# Antibody Fv designs against a Paraburkholderia DUF2622 domain-containing protein

The target was a DUF2622 domain-containing protein from Paraburkholderia: MSRFITRVELYGTPSRQDYDNLHAAMEVRGFARTIRGDNGTVYKLPTATYYGEGLLTPEQVRQQAANAAFSVWNSCAVFTCEAMDSSWSGLELA

The starting Fv, with heavy chain (HC) and light chain (LC) each numbered sequentially, was: VH: QVQLLESGAELARPGASVKLSCKASGYDFGIYAMQWVRQRPGQGLEWIGAISAYSGDTRYSQKFKGKATLTADTSSSTASMQLSSLASEDSAVYYCARSAFILAYWGQGTSVTVSS VL: DIQMTQSPSSLSASLGGKVTITCKANQDINKFLAWYQHKPGKGPRLLIYYANTLLSGISSRFSGSGSGRDYSFSISNLEPEDAATYYCLQTNSASMTFGGGTKLEIK

In silico complex, binder last:
């Protein structure tokens, strides 16, 4: 089971509603806006940063995310990395 | 590990409402979305909609807008679907499935029978 | 909405044989296509995802192929437990769509 971090950026002048639409499209596809720490605490990820798990390659995960992003906005960047481990600071509790 | 346990069979009269539940275990309920699917007798599988347990955001198949209402309760790790204004066409088996990148984990199904 | 045309709707085959089922989408779905086995009284069982990737623990008698709009699924060396209804599912869009299903009977 591979773990992935994906970041999406909408280029141009997207509104808050455009980002809200992006989050909804991503979440129903298995891209969570939260991440679980070692002690079970759940944290909010930075905006348009998503966590997912699956039996996919980074390229397949990126393609899925790109499909979601393009359903909302026609000019975007999508970056996906397979995470061996993760570390963070300053995240709010979910 | 991951388990989705759906509520028991429902018998309802036309015009009534029912609420089906899907209790999740073995993962963080608030991280993933829940999908709902039905199968009418002798028919294929139909996608109903999805809900993000984290945000409460929903998407519905056009066919089920106004028929199905999806909710999620993170404190009980339970996703629910309310079916309103029931008709004989709503008699079916209803499934929940966890949204990851793939839909590998499914509930056992809840049978709904609408009869006069 | 993305429409999936699955064929055939039913077929009958002999033990040890091979069957092939197809799904055609009305637009490019970029290999975001899964195949499920469904038996009465049970939830659907995922066999193949991303058009051709076999889920861990699923027999290699099942296979998938295709790209763009045209996808195929095959079962070789048919066994009695393969009698079921099979569905494709596109997940290219958030509004997912099943194919119409193929009921497989084993003689």

All structures and effects were computed predictions, with nothing measured in a laboratory.

## CDR-L2 and surrounding contacts

The first design combined HC Q35T with LC Y50F. HC Q35 had hydrogen-bonded to the backbone of target V28, while LC Y50 lay against target Q60 and hydrogen-bonded to Q63. The modelled interface deteriorated, and both edits were dropped. The threonine made no steady contact, and the phenylalanine, lacking a hydroxyl, kept only Q60. Either lost hydrogen bond could have been responsible.

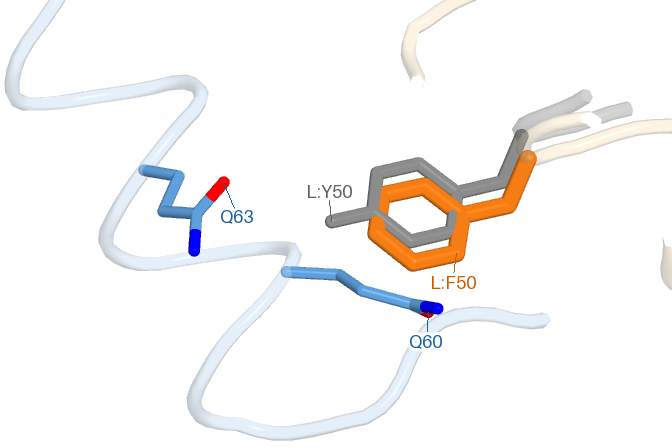
LC Y50F near target Q60 and Q63, with the old side chain gray, the new one orange and target residues blue. Each close-up shows one of several predicted models, with close polar atoms joined by dashes; the description keeps to bonds found in a majority of the models.

HC Y54A was paired with LC Y50L, replacing the CDR-H2 ring that rested on target R33 and T34 and the tyrosine at target Q60 and Q63. The predicted effect was negative, so the starting Fv remained the working design. The alanine only grazed target E27, and the leucine met target L56 and Q60 without bonding to Q63. Losing either tyrosine may have mattered.

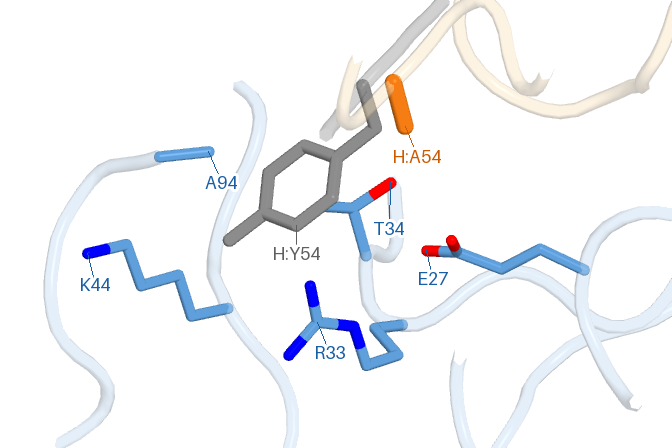
HC Y54A with target E27, R33 and T34.

Next came HC D28T and LC N92Y. HC D28 had formed a salt bridge with target R36, and LC N92 had hydrogen-bonded to target N67 and, through its backbone, to R29. The modelled interface was essentially unchanged, and neither edit was kept. The threonine lost the salt bridge, while the tyrosine retained the backbone bond and leaned on N67. The lost polar contacts may have been dispensable, or the edits may have offset each other.

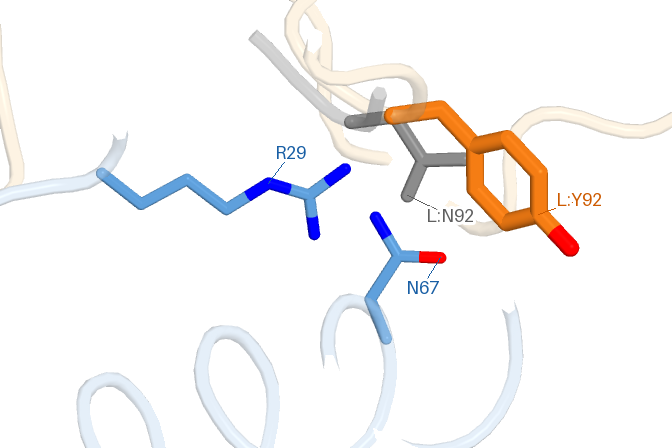
LC N92Y with target R29 and N67.

HC S55A removed a CDR-H2 hydroxyl that hydrogen-bonded to target E27. The predicted effect was neutral, and the serine stayed. The alanine merely brushed target E27 and R33, and HC S52 also lost its bond to E27, suggesting that these serine bonds contributed little.

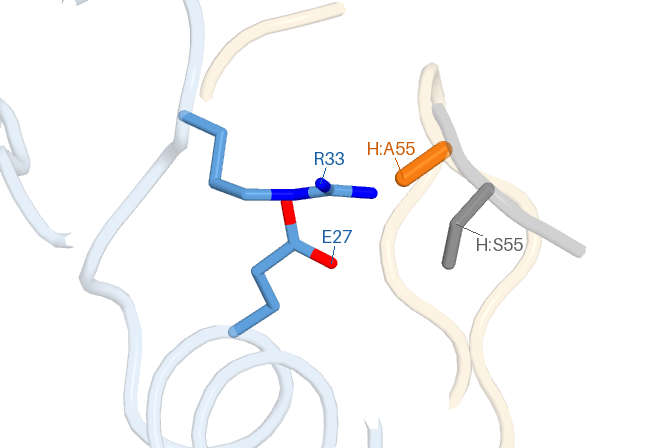
HC S55A with target E27 and R33.

LC Y50N changed only the tyrosine that contacted target Q60 and Q63. The modelled interface deteriorated, and the edit was discarded. The asparagine hydrogen-bonded to target Q64 instead. Phenylalanine, leucine and asparagine had each appeared in a poorer design, consistent with this target helix favoring a ring that carries a hydroxyl, although only asparagine was tested alone.

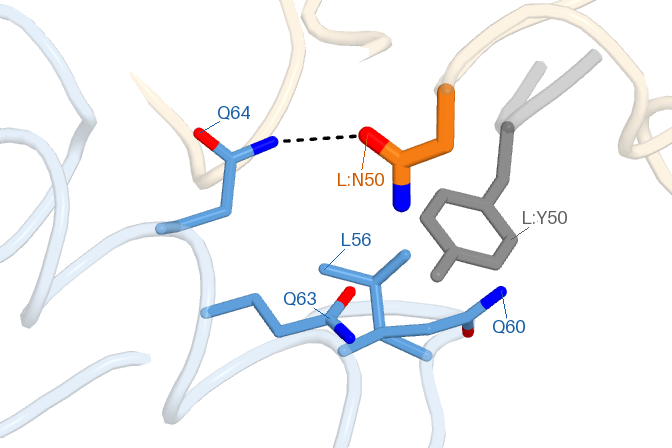
LC Y50N with target L56, Q60, Q63 and Q64.

## CDR-H1 and CDR-H3 beside target E53

HC Y32H replaced a CDR-H1 tyrosine that hydrogen-bonded to E53, on a target strand. The modelled interface improved, and this became the working design. The histidine lay against E53 without that bond. Contacts also formed between HC I31 and target Y51, HC F101 and target G54, and LC F32 and target Q60, while some others lapsed. The smaller ring may have let the neighboring loops settle more favorably.

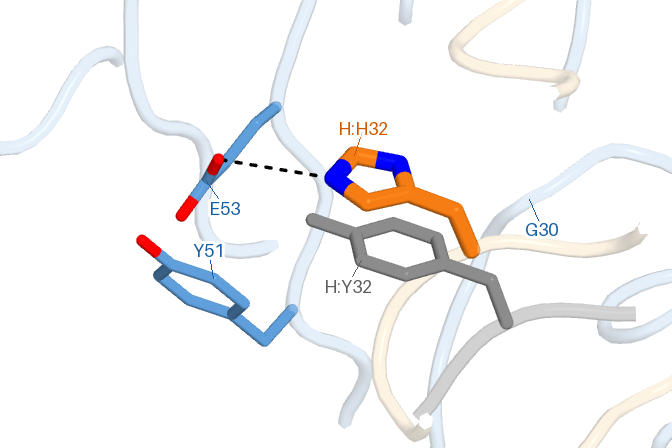
HC Y32H with target G30, Y51 and E53.

HC G30T and HC A100D were introduced together. The glycine had only skimmed target T34, and the alanine target E53 and G54. The predicted effect was positive, and both edits were carried forward. The threonine lightly touched target A32, T34 and R36, and the aspartate target M1, E53 and G54. These faint contacts did not explain the gain, and neither edit could be credited alone.

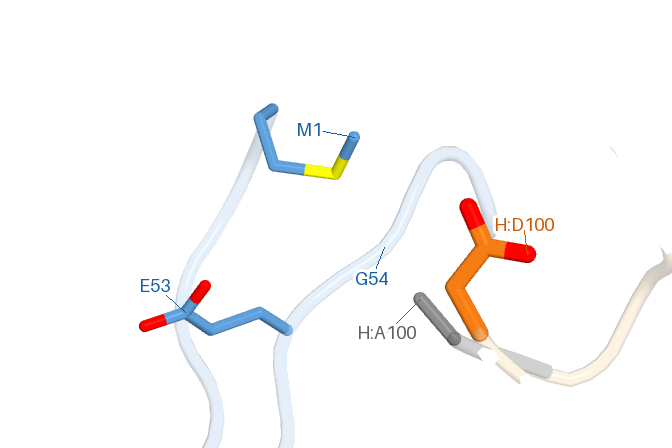
HC A100D with target M1, E53 and G54.

## Around the target's L55–L56 loop

LC Y49A shortened a framework tyrosine that covered target L55 and L56. The predicted effect was strongly negative, and the tyrosine was retained. The alanine scarcely reached L56, and HC I102 lost its contact with target L55. The ring had probably buried both hydrophobic leucines and supported the adjacent CDR-H3 packing.

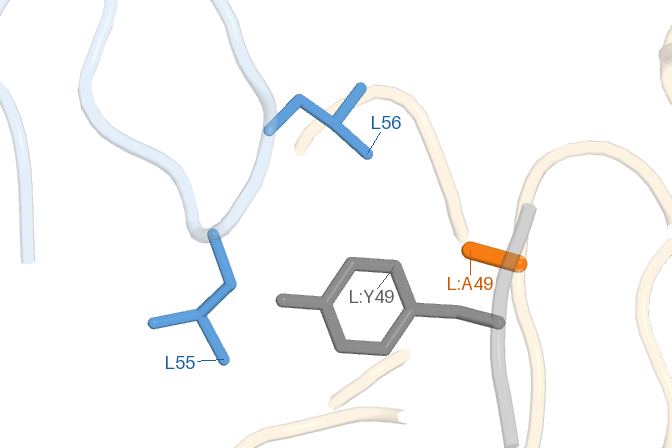
LC Y49A with target L55 and L56.

HC D100T replaced the newly adopted aspartate, which lay loosely beside target M1, E53 and G54. The modelled interface deteriorated, so the aspartate stayed. The threonine grazed target E53, G54 and L55 but no longer M1. Aspartate was thus preferred to threonine, perhaps through its charge or its influence on loop shape, though the contacts offered no clear reason.

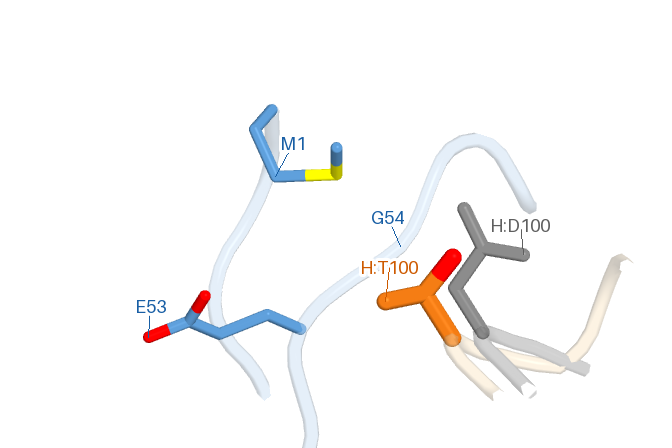
HC D100T with target M1, E53 and G54.

HC F101L altered the CDR-H3 residue nestled against target F31, L56 and V61. The modelled interface deteriorated sharply, and the edit was rejected. The leucine kept those neighbors, added target G30, G52 and E53, and made backbone hydrogen bonds to E53 and Q64. Meanwhile, HC A33 lost its packing against target V28. A flat aromatic ring presumably fitted this hydrophobic site better than a branched side chain, despite the leucine's additional contacts.

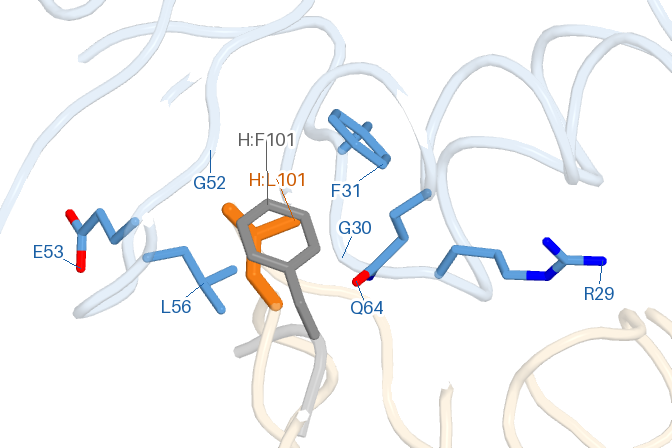
HC F101L with target G30, F31, G52, E53, L56 and Q64.

LC Y49T placed a small, branched, polar residue where the tyrosine covered target L55 and L56. The predicted effect was strongly negative, leaving the working design as it was. Like alanine, threonine hardly reached L56, and HC I102 again lost target L55. A hydroxyl on a short side chain apparently could not replace the ring's reach and surface.

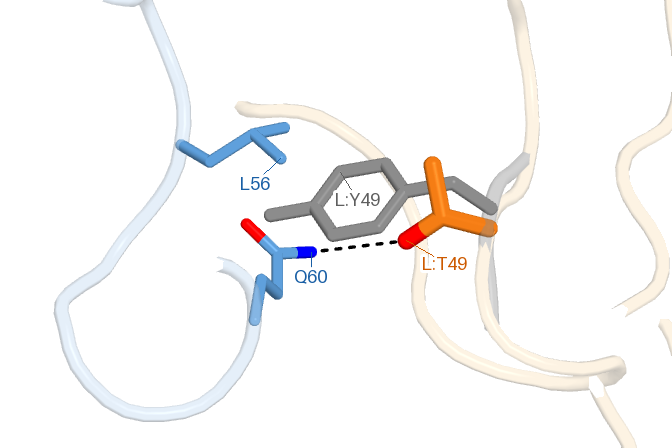
LC Y49T with target L56 and Q60, the old binder overlaid on the new pose.

## The target's H23–R29 helix and the interface rim

HC D57Y replaced a CDR-H2 aspartate that touched target A24 and sat close to the like charge of E27. The modelled interface improved, and the edit joined the working design. The tyrosine lay along target H23, A24 and E27, and HC S52 regained a hydrogen bond to E27, although HC H32 lost its packing against target E53. The gain probably combined relief of charge repulsion with broader coverage of the helix.

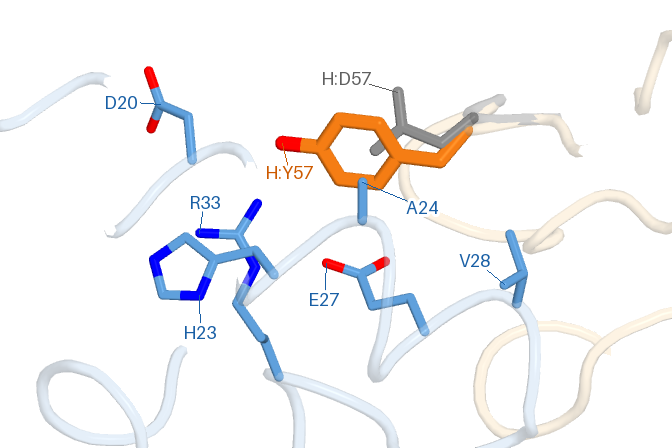
HC D57Y with target H23, A24, E27 and V28.

LC S93D put a negative charge at a CDR-L3 position that just brushed target R29. The predicted effect was neutral, and the edit was not adopted. The aspartate remained marginal and formed no salt bridge, suggesting that mere proximity to the arginine was insufficient.

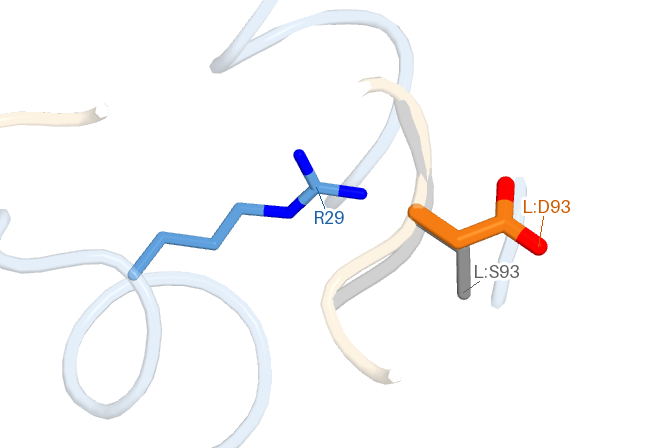
LC S93D with target R29.

HC S52G was combined with HC A53T. The serine had touched and hydrogen-bonded to target E27, whereas the alanine had no steady contact. The modelled interface held about level, and neither edit was retained. The glycine only skimmed target E27 and V28, and the threonine made no steady contact. As with HC S55A, a serine bond to E27 appeared expendable, though the accompanying edit could have masked a loss.

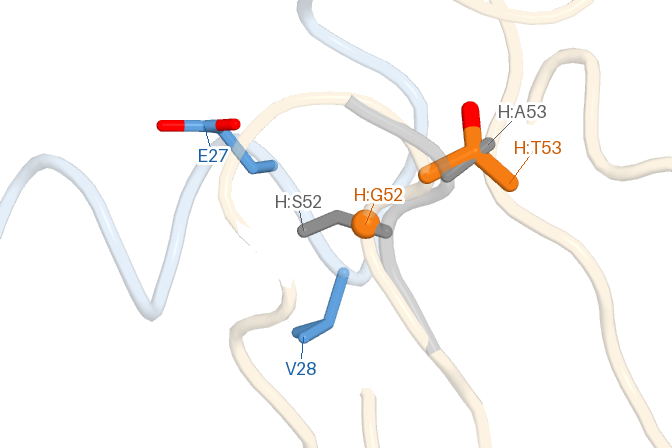
HC S52G and HC A53T with target E27 and V28.

LC N52S changed a CDR-L2 residue without steady target contact. The predicted effect was negligible, and the asparagine stayed. The serine was equally uninvolved, probably because this position lay outside the interface.

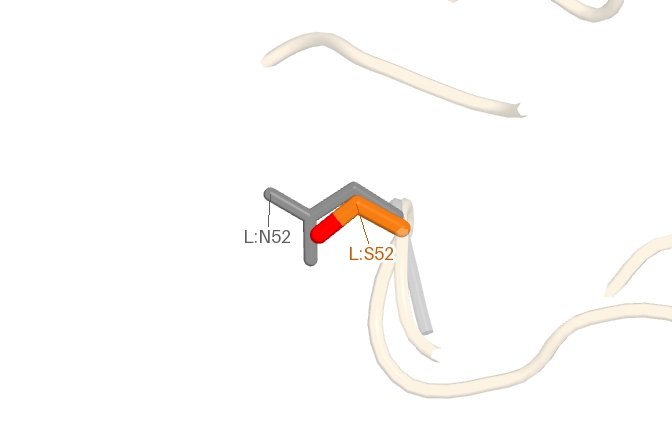
LC N52S, with no target residue near enough to be drawn.

## The interface as a whole

The best design carried HC G30T, Y32H, D57Y and A100D with an unchanged LC. Its interface was confidently predicted and much improved over the start. Its sequence was: VH: QVQLLESGAELARPGASVKLSCKASGYDFTIHAMQWVRQRPGQGLEWIGAISAYSGYTRYSQKFKGKATLTADTSSSTASMQLSSLASEDSAVYYCARSDFILAYWGQGTSVTVSS VL: DIQMTQSPSSLSASLGGKVTITCKANQDINKFLAWYQHKPGKGPRLLIYYANTLLSGISSRFSGSGSGRDYSFSISNLEPEDAATYYCLQTNSASMTFGGGTKLEIK

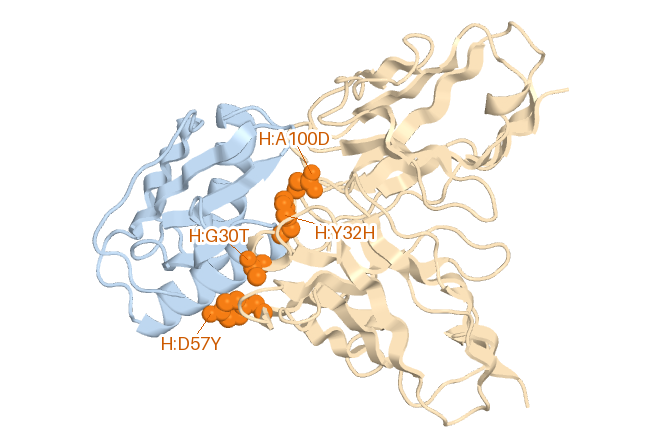
The final complex, with the target pale blue, the binder pale orange and side chains differing from the start as orange spheres.

The predictions favored aromatic residues on the target's hydrophobic surface: phenylalanine at HC 101 against target F31, L56 and V61, and tyrosine at LC 49 across target L55 and L56. They also favored tyrosine at LC 50 beside target Q60, although its bond to Q63 was absent from the final model, and tyrosine at HC 57 along target H23, A24 and E27. Histidine was preferred to tyrosine at HC 32, and aspartate to threonine at HC 100, while the separate value of HC T30 remained unresolved.

The serine bonds to target E27 seemed less important, and an acid at LC 93 offered no predicted benefit. The modelled interface fared best by avoiding a negative charge at HC 57 next to target E27 and, above all, by avoiding smaller, nonaromatic side chains at LC 49 and HC 101.